The binder covers a patch of PTS Fru IIA, from Lactobacillales, where helices and neighbouring loops present nonpolar side chains alongside polar and charged ones. The starting design is a 63-residue minibinder that meets this surface with two helices and the loop between them. All structures and outcomes here are computed, and nothing rests on a binding measurement.

Target sequence: MIANYLTAHQIQFCPSVATWQAAIQLAAQPLLQNQTINSQYIDAIIQNVYTNGNYFILLPEIAMAHARPENGSLKNGMSFLKLTQAVFFPHQTPVKIIFVIAGENNAAHLQLIEALADFFSNATLTDQLLSVSNKKDLLHLIEQF

Starting binder sequence: MEALRRRLRELRKKYEIYLAIYNFYFKQDGGNPEEEMVRLLAGALDELARQIREAEEAVRAAS

Each step edits the running best, initially the starting design, and is compared with it. All edits are to the binder.

## Step 1: Q28->E

Here's the deal with Q28->E: it is predicted to bind the target about the same. Q28, on helix 1, hydrogen bonds to target N48 and R68. Glutamate gives up the N48 bond but lies against R68 and forms a salt bridge with it, which may offset the loss. The edit is not kept.

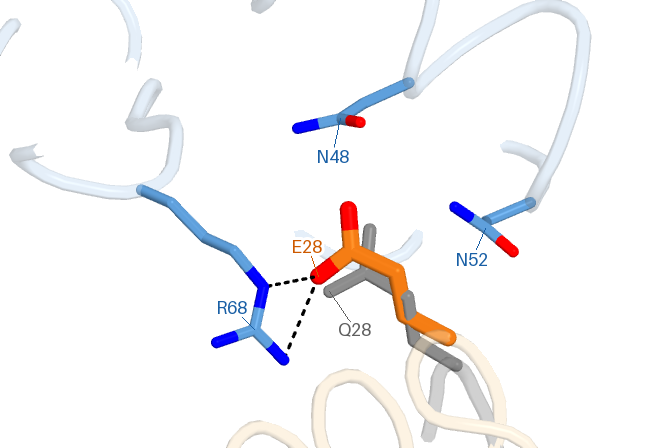
Q28->E beside target N48, N52 and R68, with the old side chain gray, the new one orange and target residues blue. These views use one predicted model apiece and draw its polar contacts as dashes; the text counts only contacts that most of the models share.

## Step 2: K13->Y + Y25->Q

According to the structural model, K13->Y + Y25->Q decreases binding. On helix 1, K13 rests against target S121, and tyrosine extends that contact to L59 and F120. Further along, Y25 packs against and hydrogen bonds to target H66, whereas glutamine only grazes target R68. Binder K14 also loses its salt bridge to target E114, and binder Q28 its hydrogen bond to R68. Removing the Y25 ring is a plausible cause, but the edits are not separated. Neither is kept.

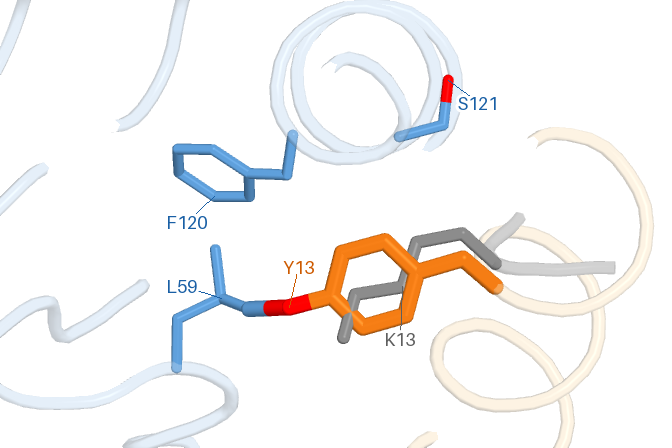
K13->Y with target L59, F120 and S121.

## Step 3: Q28->L

With Q28->L in place, the binder matches the running best in the prediction. Leucine leans on target R68 but cannot make glutamine's hydrogen bonds to N48 and R68. Since amide, acidic and nonpolar side chains fare alike, those bonds probably add little net benefit. Q28 stays.

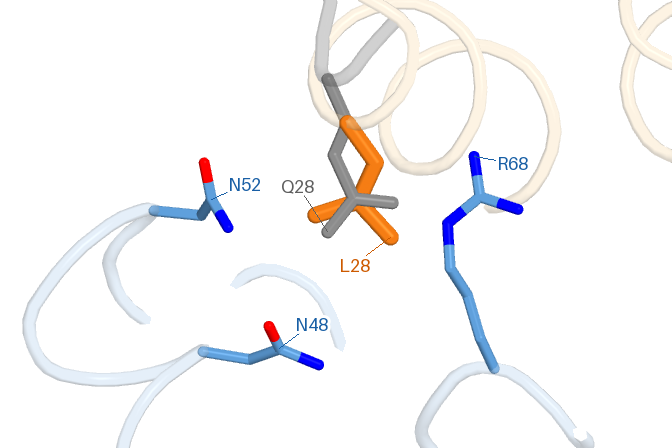
Q28->L with target N48, N52 and R68.

## Step 4: L40->H

As for L40->H, the binder is expected to bind about as well as before. On helix 2, L40 touches target N106, while histidine meets L110 and hydrogen bonds to E114. Binder Y25 gains contacts with target H109 and I113, but binder E10 leaves target S121 and binder K14 loses its salt bridge to E114. Gains and losses appear to cancel, and L40 stays.

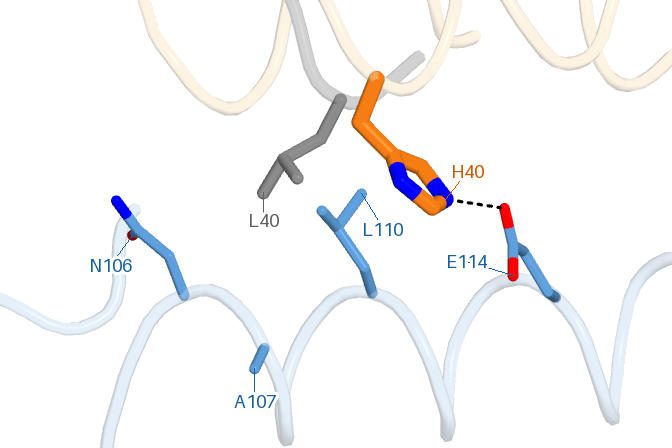
L40->H with target N106, A107, L110 and E114.

## Step 5: M37->S

The M37->S mutant looks like a step backward in the model. M37, on helix 2, lies against target N106 and L110. Serine hydrogen bonds to N106 but no longer reaches L110. Binder I21 also loses target M64 and binder Q28 its bond to target R68, although binder K14 settles against target D118. A small polar group seems a poor substitute for methionine's nonpolar bulk, and the edit is dropped.

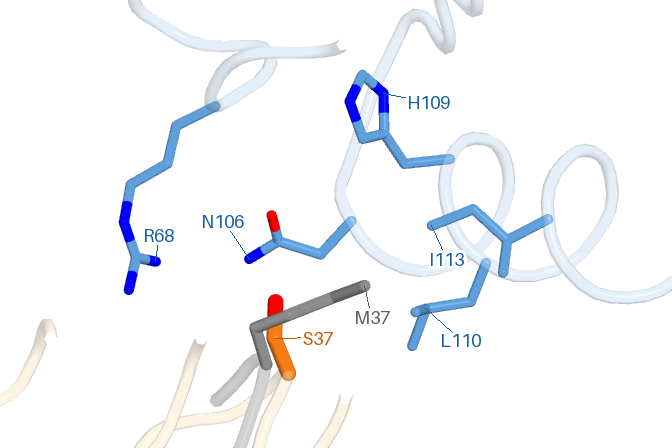
M37->S with target N106, H109, L110 and their neighbours.

## Step 6: K13->G + E36->N

For the K13->G + E36->N variant, the prediction is weaker binding. Glycine removes the contact with target S121 and generally destabilizes helices. On helix 2, E36 packs against and hydrogen bonds to target N106, which the shorter asparagine hardly reaches. The salt bridge from binder K14 to target E114 also goes. Either edit could be responsible, and both are dropped.

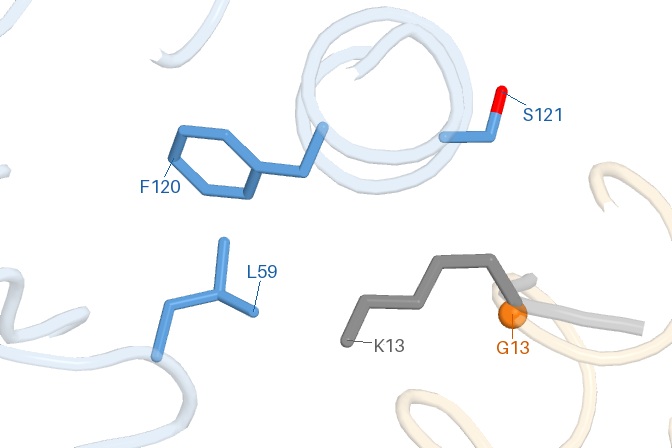
K13->G with target L59, F120 and S121.

## Step 7: I17->S + E36->Q

According to the model, I17->S + E36->Q sharply decreases binding. Beforehand, I17 on helix 1 sits against target A117, and binder E36 hydrogen bonds to target N106. The variant cannot be placed reliably on the target, so its contacts are unknown. Loss of nonpolar packing at position 17 is a reasonable suspect, though E36->Q may contribute. Neither edit is kept.

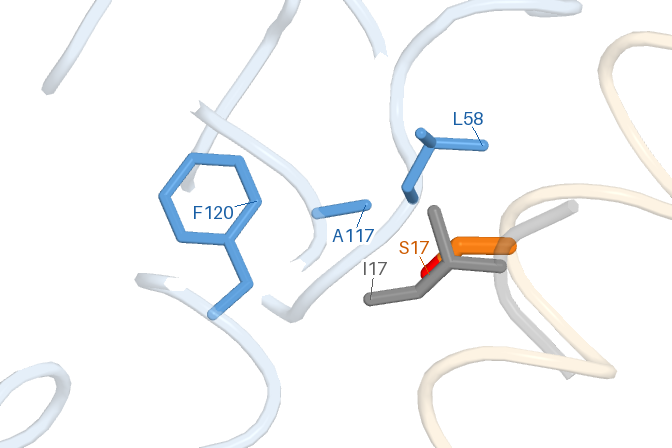
I17->S with target L58, A117 and F120.

## Step 8: I17->E

With I17->E in place, the binder is predicted to fall far below the running best. Again no trustworthy bound arrangement emerges, this time from a single edit. I17 meets target A117 near the nonpolar L58 and F120, where burying a carboxylate would likely be costly. A need for hydrophobic packing here would explain the serine variant too. I17 stays.

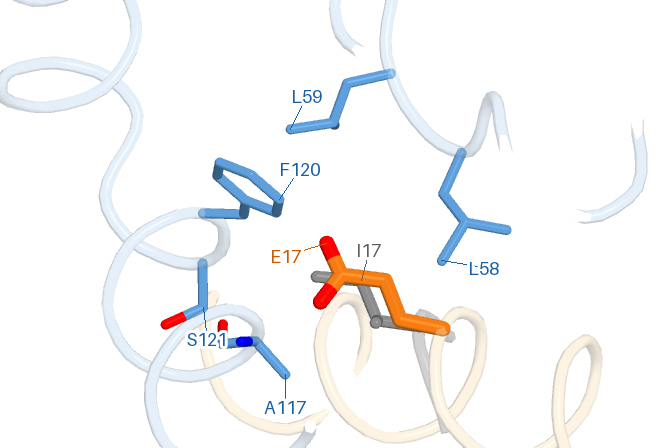
I17->E with target L58, L59, A117, F120 and S121.

## Step 9: K13->R

As for K13->R, modelled binding ends up about where it was. Arginine keeps lysine's charge and its contact with target S121, adds packing against F120 and A123, and hydrogen bonds to the F120 backbone. These additions bring no clear benefit, perhaps because ordering a long, flexible side chain has its own cost. K13 stays.

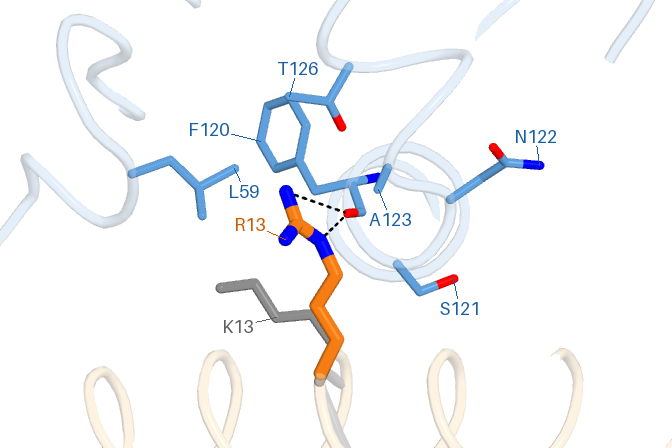
K13->R with target F120, S121, A123 and their neighbours.

## Step 10: R9->Q + K13->R

Honestly, the R9->Q + K13->R mutant looks like a wash in the prediction. Position 9, on helix 1, makes no lasting target contact as either residue. R13 again bonds to the target F120 backbone and spreads over L59, S121 and A123. Binder K14 gains packing against target A117 and loses its salt bridge to E114. As in step 4, that bridge appears dispensable. Neither edit is kept.

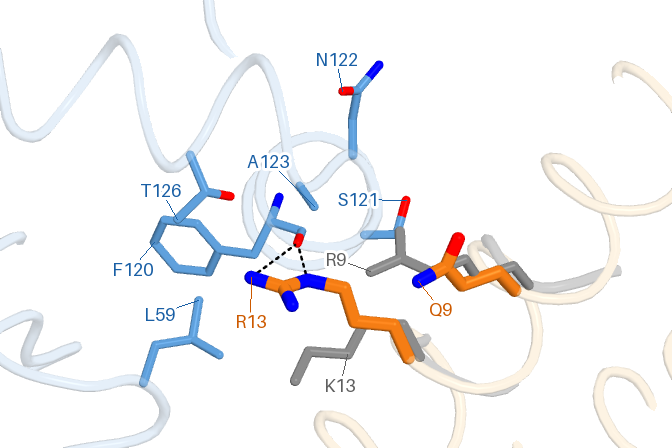
R9->Q + K13->R with target residues including L59, F120, S121 and A123.

## Step 11: M37->L

Here's the deal with M37->L: it is predicted to bind the target better. Leucine keeps the contact with target N106 and trades L110 for H109. On helix 1, binder F24 now meets target H66, while binder Y25 hydrogen bonds to the backbone of target A67 and, through its own backbone, to target R68. A compact, branched nonpolar side chain may help both helices seat against this region. M37->L is carried forward into the running best.

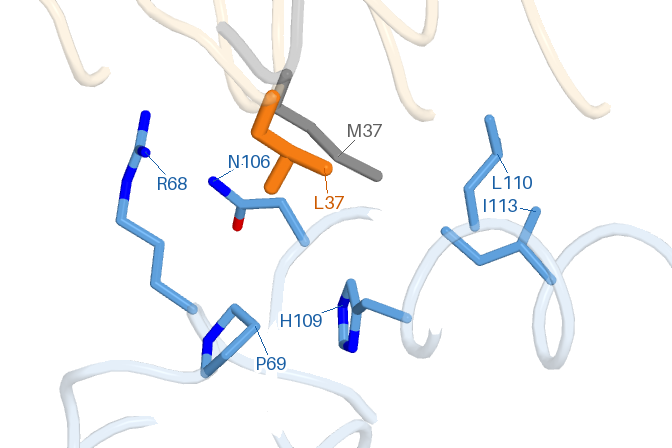
M37->L with target residues including R68, N106, H109 and L110.

## Step 12: L37->K

According to the structural model, L37->K greatly decreases binding. Lysine still touches target N106 but leaves H109 and brings its positive charge up against target R68. The contacts that binder F24 and Y25 gained in step 11 vanish, although binder L40 picks up target L110. Charge repulsion is the likely problem, and together with serine this suggests that position 37 should be nonpolar. L37 stays.

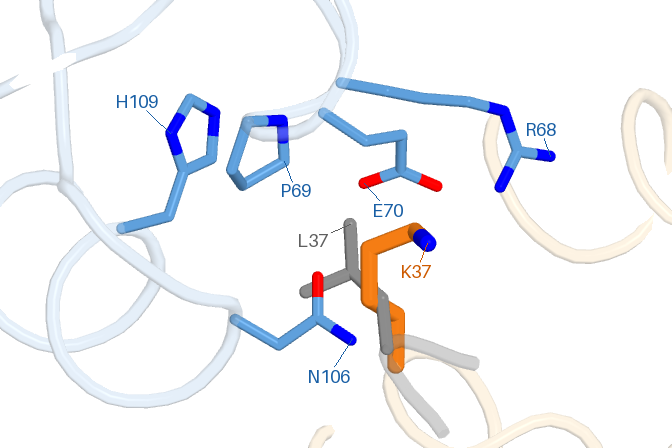
L37->K with target R68, P69, E70, N106 and H109.

## Step 13: F24->Y

With F24->Y in place, the binder underperforms the running best in the model. F24 nestles among target N48, N52, Y55 and H66. Tyrosine retains all of these and adds a hydrogen bond to N48, so the contacts do not explain the decline. One possibility is that stripping water from the hydroxyl costs more than the bond returns. F24 stays.

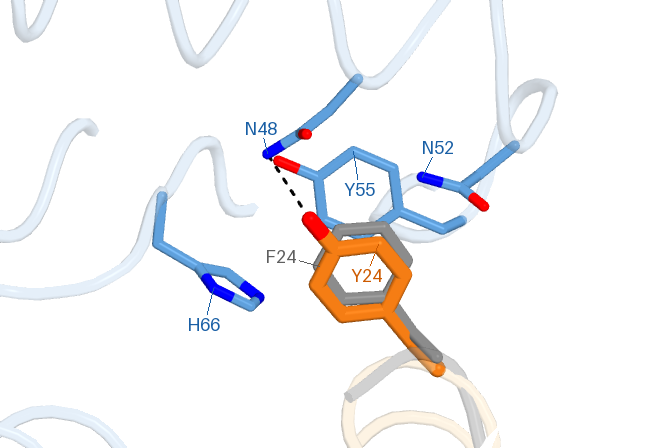
F24->Y with target N48, N52, Y55 and H66.

## Step 14: E10->Y

As for E10->Y, the binder ends up with weaker predicted binding. E10, early in helix 1, touches target S121. Tyrosine keeps that contact and adds packing and a hydrogen bond with target D118. The backbone of binder K14 gains a bond to S121, while binder K13 slips off target L59. These changes offer no clear reason for the result. E10 stays.

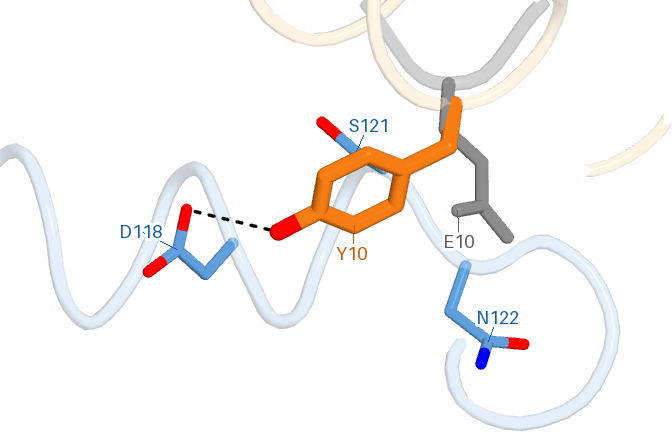
E10->Y with target D118, S121 and N122.

## Step 15: I21->V + D29->A

The I21->V + D29->A mutant looks like an improvement in the model. Both positions lie on helix 1. The smaller valine keeps target I113 but lets go of L58. Alanine gives up the D29 salt bridge and only brushes target R68, which also loses its bond to the backbone of binder Y25. Lost contacts do not explain a gain, though alanine does favor a helix more than aspartate does. Neither edit can be credited alone, and both join M37->L in the running best.

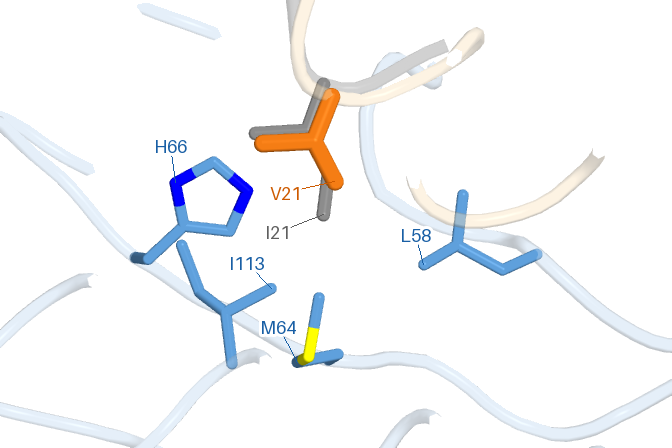
I21->V with target L58, M64, H66 and I113.

## Step 16: K13->R

For K13->R on this background, computed binding is about the same. K13 touches target L59 and S121, whereas arginine meets S121 and A123 and bonds to the F120 backbone. Binder L37 loses contact with target H109. As before, the two basic residues seem interchangeable at position 13, and the edit is not kept.

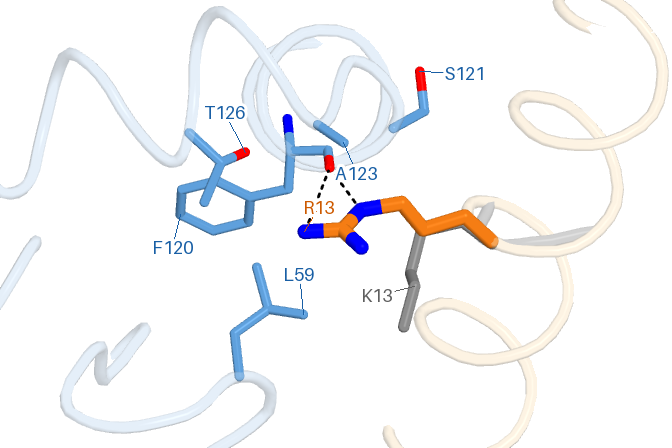
K13->R with target L59, F120, S121, A123 and T126.

## Step 17: Y18->V

According to the structural model, Y18->V increases binding. Y18, on helix 1, lies across target E114 and A117, while valine only skims A117. Binder K14 gains packing against target D118. The contacts alone say little about why this helps, but removing a bulky ring may let helix 1 sit more comfortably against the target helix. The edit is carried forward.

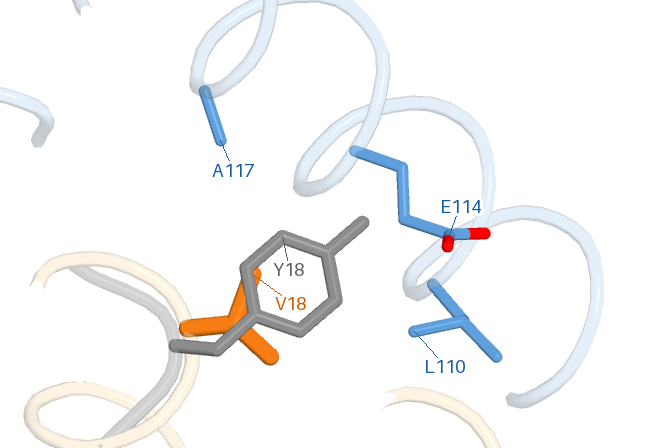
Y18->V with target L110, E114 and A117.

## The overall best

The best design carries Y18->V + I21->V + D29->A + M37->L. It ranks far above the start in the predictions, and its interface is modelled with confidence.

Final binder sequence: MEALRRRLRELRKKYEIVLAVYNFYFKQAGGNPEEELVRLLAGALDELARQIREAEEAVRAAS

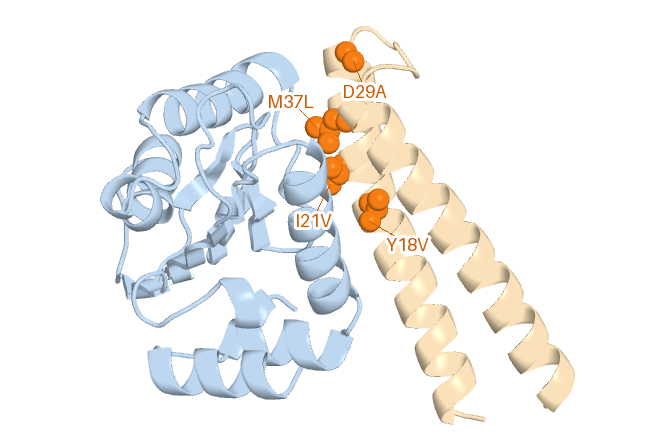
The whole final complex, with the target pale blue, the binder pale orange and side chains that differ from the start as orange spheres.

## What this target wants

The predictions favor a nonpolar core of moderately sized side chains. The clearest evidence is at binder I17, against target A117 and F120, and binder L37, against target N106 and H109. Leucine beats methionine at 37, and valine beats tyrosine at 18. Binder V21, on target I113, is supported only in combination with A29.

Beside this core, the models favor phenylalanine at binder position 24, among target N48, N52, Y55 and H66. Binder Y25 hydrogen bonds to target H66, H109 and the A67 backbone, and binder E36 to target N106. Both seem worth keeping, though each is changed only in paired edits. Binder positions 28 and 40 tolerate the substitutions tried, and 13 accepts lysine or arginine.

The predictions argue against an acid at 17, a small polar residue at 37, a positive charge there beside target R68, and tyrosine at 10 or 24. Added hydrogen bonds repeatedly bring no predicted gain, so nonpolar fit appears to be the better guide on this surface.